The site on this target, a MarR family winged helix-turn-helix transcriptional regulator from Micrococcales, poses a mixed chemical problem. Arginines, lysines and a histidine lie among acidic residues, small hydroxyl groups and exposed nonpolar side chains, and a 90-residue minibinder must accommodate them on one surface. All structures and binding effects described here come from computation, not from experiment.

Target sequence: MTQARWLTPVEREAWLATLAFVETVPAVVDAHLRREWGLTRYEYYVLAMLSEVDGGVRPMSDLASLTNGSLSRLSHAVGKLEKRGLVSRYPKPEDRRTTLVELSEGGRALIVEAAPSHVEEVRRIVFDRIAADQVEPFTRMLRAVVECDDDTACVDEAIGRSLTEE

Starting binder sequence: MFEELKIKAEELENFEEVEEVEFEEDEDDENVILLTLKIDEDRQLVADFDLEDGEAKISYYDGYSLIAQEEAEDFEEFFEKLIELFEEVQ

Predicted starting complex, target first:
């Protein structure tokens, strides 16, 4: 006879709801970015990180760290954005061993409009559907289950960075 | 096509100079396969291959510094150029 620690009926319902959230919400956000802006979520994030610094210039290494992306993923994304004229890559003038990525005027114009549009979609699919006094408990529950370890981005780090930047 | 790409790329792992070969499907672009050929701690070849239109880009990096880049129009040309870049970086 199995000695499994089965979920209670309430826990099972919560787990199924969690799976539905994970499968549905990112897909809706991604579809909006692709349809309205021609961007993947990762490409949007790269543009957003560039737009946060004066001049819109960051080393490739900074972008990889900030977006938590592999070099291959970042290289692919930057290449696509370059092909669209939204960014450019070039060696740093005083240190050719450093490759810089720069946001173009067209890239800045796009992200200035895309960012509020993206936030509005997030509100529509998530935060407009839950009571305002449940947002903090929601955050607390998510923090409790997402652990930092050697190979993952930490929800606490992401949330802390975003909150402190305001 | 993905399985054929994977088999071919894994054959490169048998090269003495290759420490690691990694594949990943791009999380945001389901038609793109990302390939990483690690040569040592700092040097690597990275490539993206678009399964829908057959276009590919291969980049040689030293750390995060882009040293060389090639483009290919089909699967066969992609592997020819990948091998050529690998041989150039030794």
């Amino acid at each position: 006879m199995t000695q499994a620690r089965w979920l209670t009926p309430v826990e099972r319902e919560a787990w199924l709801a969690t799976l539905a959230f994970v499968e549905t919400v990112p897909a809706v956000v991604d579809a909006h970015l692709r349809r309205e802006w021609g961007l993947t979520r990762y490409e949007y994030y790269v543009l957003a990180m560039l737009s946060e610094v004066d001049g819109g210039v960051r080393p490739m290494s900074d972008l990889a760290s900030l977006t938590n992306g592999s070099l291959s993923r970042l290289s692919h994304a930057v290449g696509k954005l370059e092909k669209r004229g939204l960014v450019s890559r070039y060696p740093k003038p005083e240190d050719r061993r450093t490759t810089l990525v720069e946001l173009s005027e067209g890239g800045r114009a796009l992200i200035v409009e895309a960012a509020p549009s993206h936030v509005e979609e997030v509100r529509r699919i998530v935060f407009d559907r839950i009571a305002a006094d449940q947002v903090e408990p929601f955050t607390r529950m998510l923090r409790a289950v997402v652990e930092c370890d050697d190979d993952t981005a930490c929800v606490d780090e992401a949330i802390g960075r975003s909150l402190t930047e305001e | 096509m993905f399985e054929e790409l994977k088999i071919k790329a894994e054959e490169l792992e048998n090269f003495e100079e290759v420490e690691e070969v990694e594949f990943e499907e791009d999380e945001d672009d389901e038609n793109v396969i990302l390939l990483t050929l690690k040569i040592d701690e700092d040097r690597q070849l990275v490539a993206d291959f678009d399964l829908e239109d057959g276009e590919a880009k291969i980049s040689y990096y030293d750390g995060y510094s882009l040293i060389a880049q090639e483009e290919a129009e089909d699967f066969e040309e992609f592997f020819e150029k990948l091998i050529e870049l690998f041989e150039e970086v030794q």

Each variant is compared with its parent, the best design up to that point. Target residues are identified as such, and all others belong to the binder.

## Variant 1

Relative to the parent, D28E/L34A is predicted to bind worse. The loop residue D28 reaches target T40, Y42 and R73, whereas E28 loses these contacts and forms a salt bridge with target R34. On strand 2, L34 rests against target S72, R73 and H76, but alanine reaches only the histidine. Either loss could be responsible, and the starting design remains the parent.

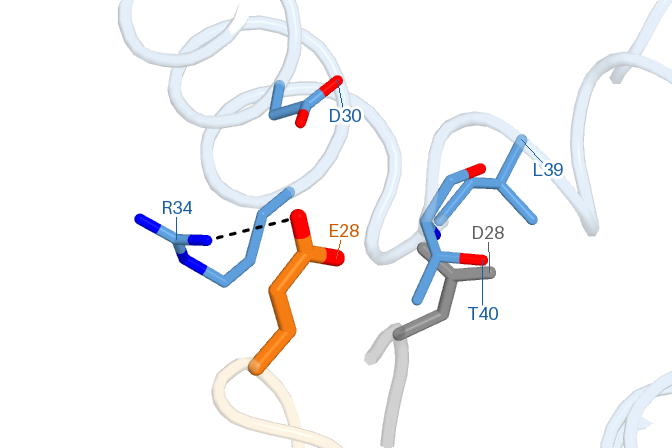
D28E near target D30, R34 and T40, with the old binder laid onto the new pose (old side chain gray, new orange, target residues blue). In every panel, a dashed line is a polar contact in that particular model; the description keeps to bonds found in a majority of the models.

## Variant 2

With L34W/K57S/Y61E, predicted binding goes down sharply, and no reliable complex emerges. In the parent, Y61 on strand 4 lies against target M60 and L71 and hydrogen-bonds to target S75 and R89. Glutamate lacks the ring for that packing, and tryptophan may crowd position 34. Removing K57 from beside the like-charged target R89 evidently does not compensate.

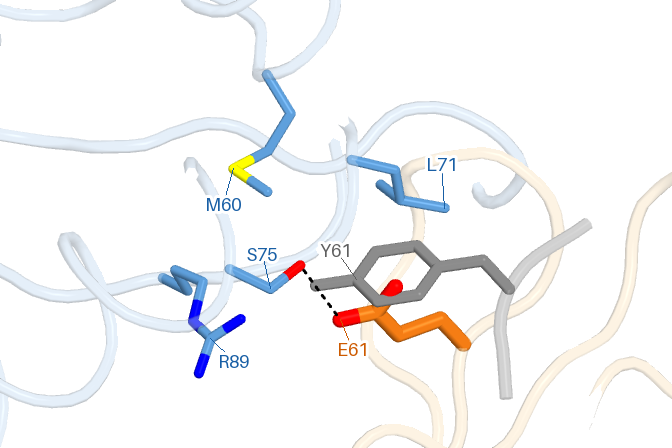
Y61E with target M60, L71, S75 and R89.

## Variant 3

L34P/Q69M gives a worse predicted binder. Proline keeps only the contact with target H76 and, lacking a backbone NH, may disturb strand 2. The nearby D26 loses its salt bridge to target R73. Position 69 merely grazes target R89 before and after, making L34P the likelier cause.

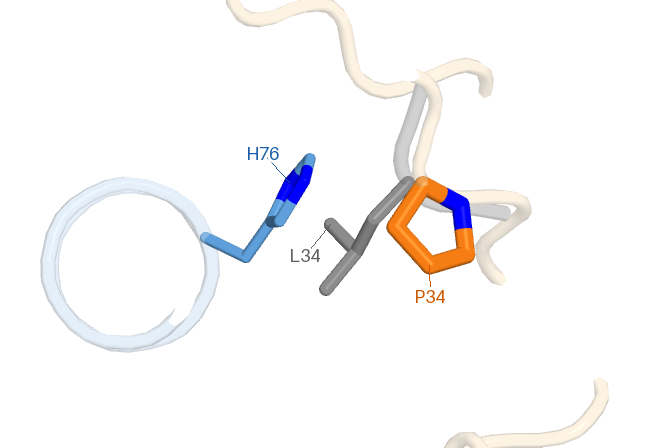
L34P beside target H76, with the old binder laid onto the new pose.

## Variant 4

Computationally, the binder carrying L34Q/Y64D compares very unfavorably with the parent, and its placement is uncertain. The loop residue Y64 ordinarily covers target M60, S61, A64 and L71, a largely nonpolar patch ill suited to a short carboxylate. Glutamine also makes position 34 polar, so both changes plausibly erode hydrophobic packing.

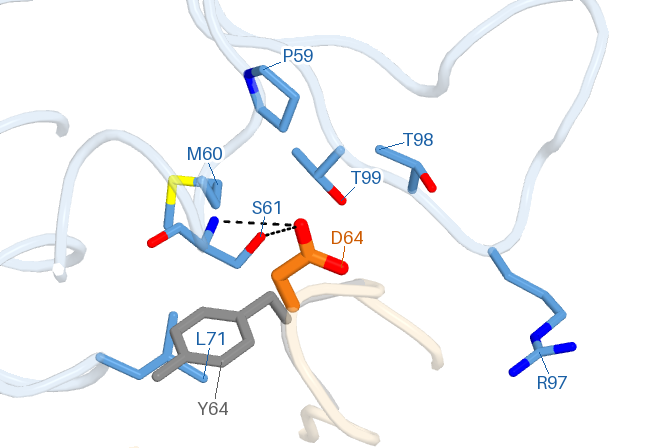
Y64D with target M60, S61, L71 and R97.

## Variant 5

Introducing V46S/Y64R is expected to lower binding greatly, and no dependable pose is found. V46 on strand 3 contacts target L71 and S72, and serine offers less nonpolar surface there. Arginine is long but puts a charge where the Y64 ring lay. Both changes may therefore compromise the packing around target L71.

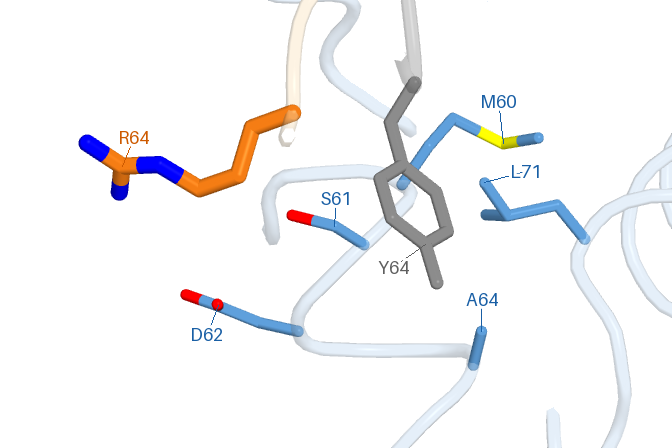
Y64R with target M60, S61, A64 and L71.

## Variant 6

D29E/L34Q disfavors binding in the model. E29 keeps the loop's salt bridge to target K80 but approaches the like-charged target E43. Q34 touches only target H76, and E24 loses its hydrogen bonds to target S70 and S72. A defined complex survives with L34Q here, which points to Y64D as a major contributor in variant 4.

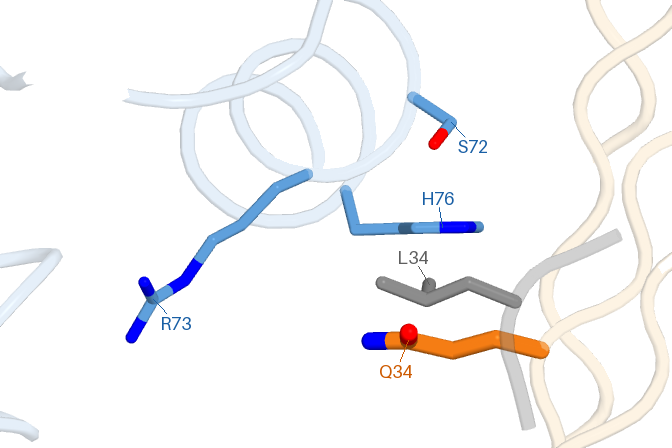
L34Q with target S72, R73 and H76.

## Variant 7

Relative to the parent, Y64H/S65Q is predicted to bind far worse, with no trustworthy pose. Histidine is aromatic, but smaller and more polar than tyrosine, so it may cover the patch at target M60 and L71 poorly. S65 on strand 5 hydrogen-bonds to the backbone of target R97, an arrangement that the longer glutamine could disrupt.

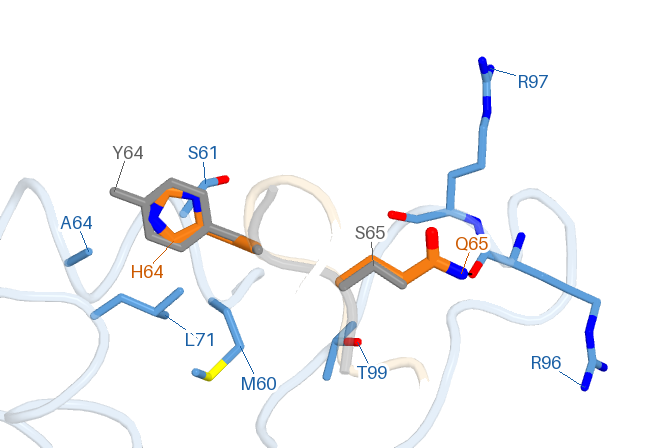
Y64H/S65Q with target M60, L71, R96, R97 and T99.

## Variant 8

With E24D/Y64K, computed binding drops steeply and the docking becomes uncertain. Aspartate shortens the strand 1 side chain that hydrogen-bonds to target S70 and S72. Lysine again removes the ring at position 64, and loss of that tyrosine is the feature shared with variants 4, 5 and 7.

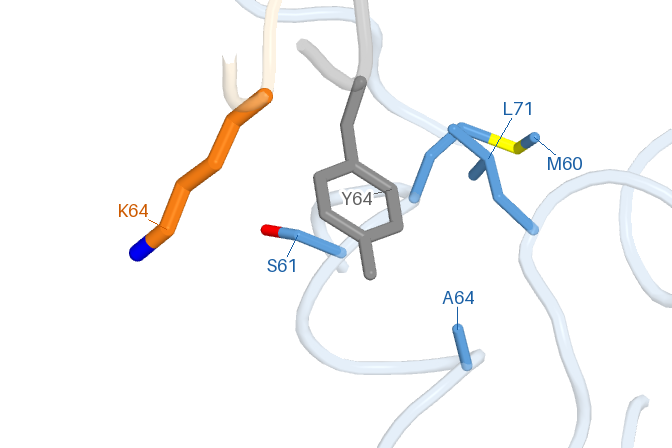
Y64K with target M60, S61, A64 and L71.

## Variant 9

Q44W/D48Q/L66Q gives a much worse predicted binder, without a settled pose. On strand 3, Q44 touches target L71, where tryptophan may be too bulky, and D48 hydrogen-bonds to target H76, which may prefer a short carboxylate. L66 bonds to target T99 through its backbone, as glutamine could in principle. The three effects cannot be separated.

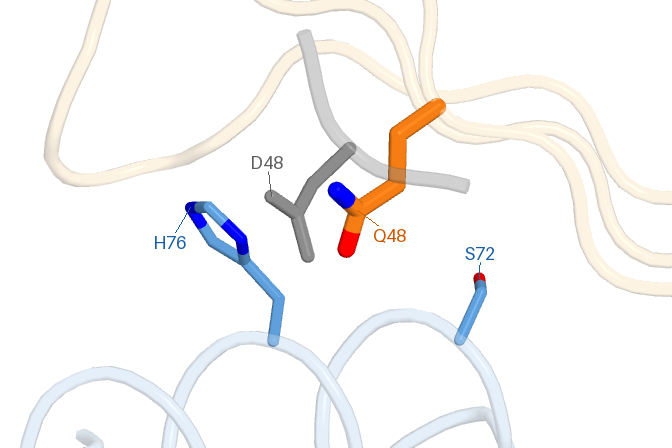
D48Q with target S72 and H76.

## Variant 10

Computationally, the binder carrying E19L/K57M compares favorably with the parent. On strand 4, methionine removes the positive charge near target R89 and only brushes target K83. Position 19 makes no lasting target contact in either form. Relief of repulsion is a plausible explanation, although K57M is not tested alone. This variant becomes the parent.

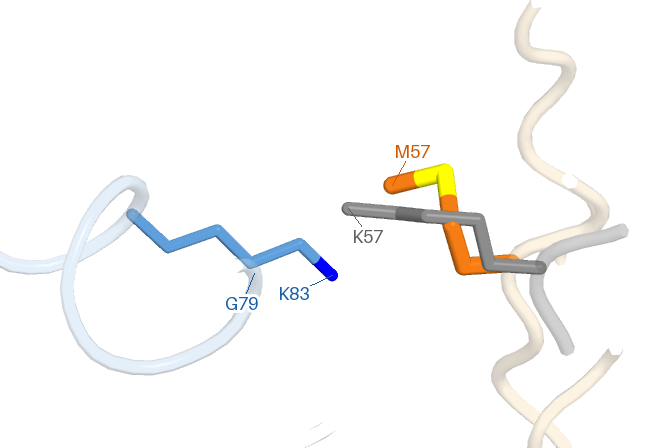
K57M with target G79 and K83.

## Variant 11

Introducing L34I/S65T/L66I is expected to lower binding greatly. Isoleucine at position 34 retains target H76 but loses target S72 and R73, and V46 loses target L71. T65 and I66 preserve their contacts with target R97, R89 and T99. Side-chain shape at position 34 may thus matter as well as hydrophobicity, though the contacts do not fully explain so large a decline.

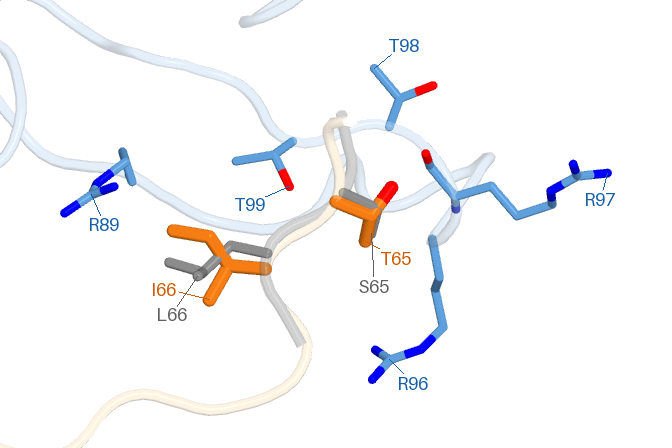
S65T/L66I with target R89, R97 and T99.

## Variant 12

Q44M/S59Y disfavors binding in the model. M44 contacts target L71 as glutamine did. On strand 4, S59 only skims target S75, whereas Y59 lies against target R89. Meanwhile E24 loses its hydrogen bond to target S72, and L34 loses target S72 and R73. The added bulk may shift the sheet away from established contacts.

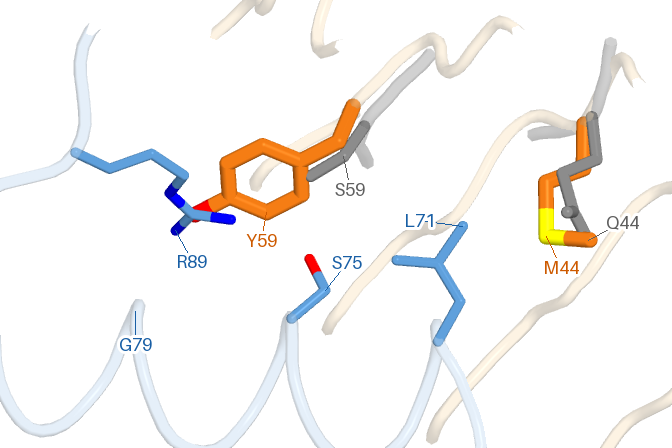
Q44M/S59Y with target L71, S75 and R89.

## Variant 13

Relative to the parent, E27K/Y64E/E71Q is predicted to bind far worse, and no reliable complex forms. E27K turns a salt-bridge partner of target R73 into a like charge, while E71Q neutralizes a residue at the fringe of target K83. Y64E brings a carboxylate to the nonpolar patch. Replacements of either charge have now accompanied loss of the pose, suggesting that position 64 needs its tyrosine ring.

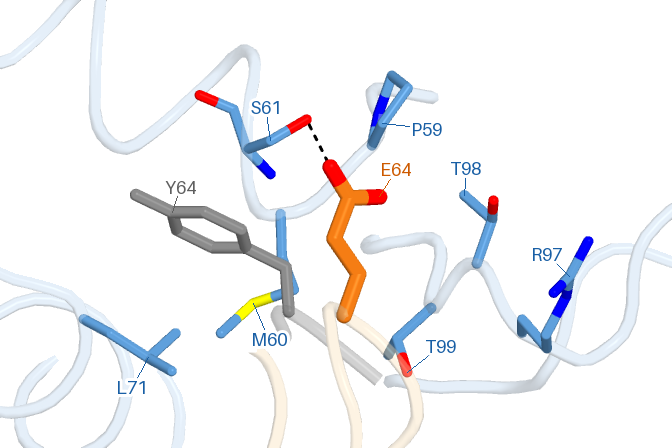
Y64E with target M60, S61, L71 and R97.

## Variant 14

With E13R/D26Y/D29E, predicted binding goes up. In this parent, D26 hardly reaches target R73, whereas Y26 packs against it, as aromatic rings often do with arginine. E29 keeps the salt bridge to target K80, contacts target T40 and hydrogen-bonds to target H76, despite the nearby target E43. D28 gains hydrogen bonds to the backbone of target R41 and Y42, and position 13 stays off the interface.

The loop appears better seated, but no single change can be credited. D29E also occurs in variant 6, where predicted binding falls and L34Q may have outweighed it. All three changes are carried forward.

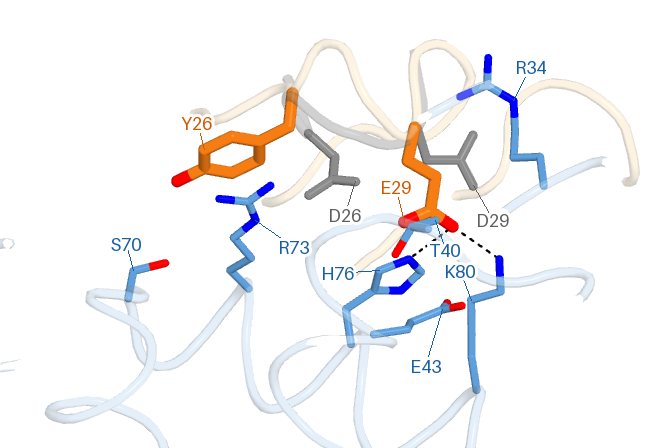
D26Y/D29E with target T40, E43, R73, H76 and K80.

## Variant 15

E17G/E25N gives a better predicted binder. Neither loop position contacts the target steadily, before or after. L66 gains contact with target R89, but the contacts offer no direct explanation for the improvement. Altered loop flexibility or reduced negative charge could contribute. Both changes are retained.

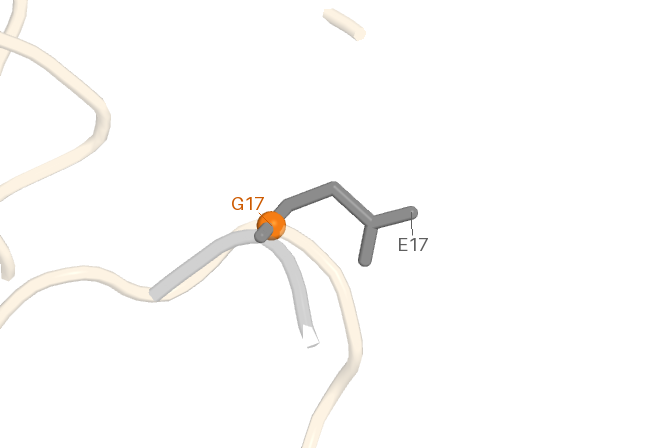
E17G, with no target residue close enough to be drawn.

## The resulting design

Variant 15 is the best design overall. It carries E13R/E17G/E19L/E25N/D26Y/D29E/K57M, has a confidently modelled interface, and is predicted to bind far better than the starting design.

Final binder sequence: MFEELKIKAEELRNFEGVLEVEFENYEDEENVILLTLKIDEDRQLVADFDLEDGEAMISYYDGYSLIAQEEAEDFEEFFEKLIELFEEVQ

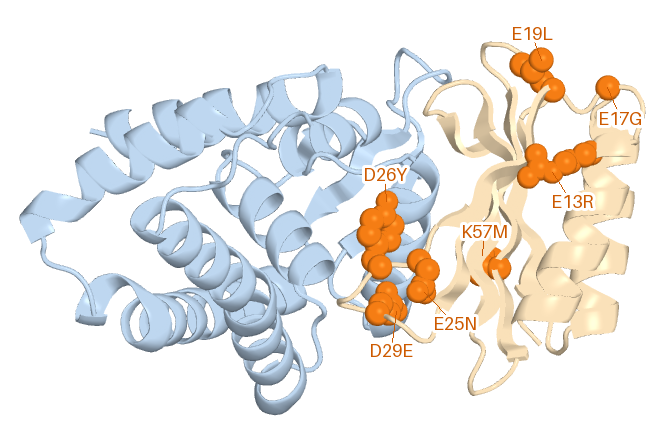
The final complex, with the target pale blue, the binder pale orange and side chains that differ from the start as orange spheres.

## What the target wants

The predictions favor aromatic and aliphatic packing around target M60 and L71, supplied by Y61, Y64 and V46, together with leucine at position 34 against target S72, R73 and H76. Every variant replacing Y64 or L34 is predicted to fare worse, although each also carries other changes.

Around this core, they favor acidic side chains of suitable reach: E24 for target S70 and S72, D28 for target R73 and the backbone of target R41 and Y42, E29 for target H76 and K80, and D48 for target H76. In the final model, D62 and E71 also pair with target R97 and K83, while S65 and the L66 backbone hold the target's R96 to T99 segment. A tyrosine at position 26 and an uncharged methionine at position 57 accompany predicted gains.

The predictions argue against charged or more polar replacements for Y61 and Y64, reshaping L34, adding bulk at positions 44 and 59, and placing positive charge near target R73 or R89.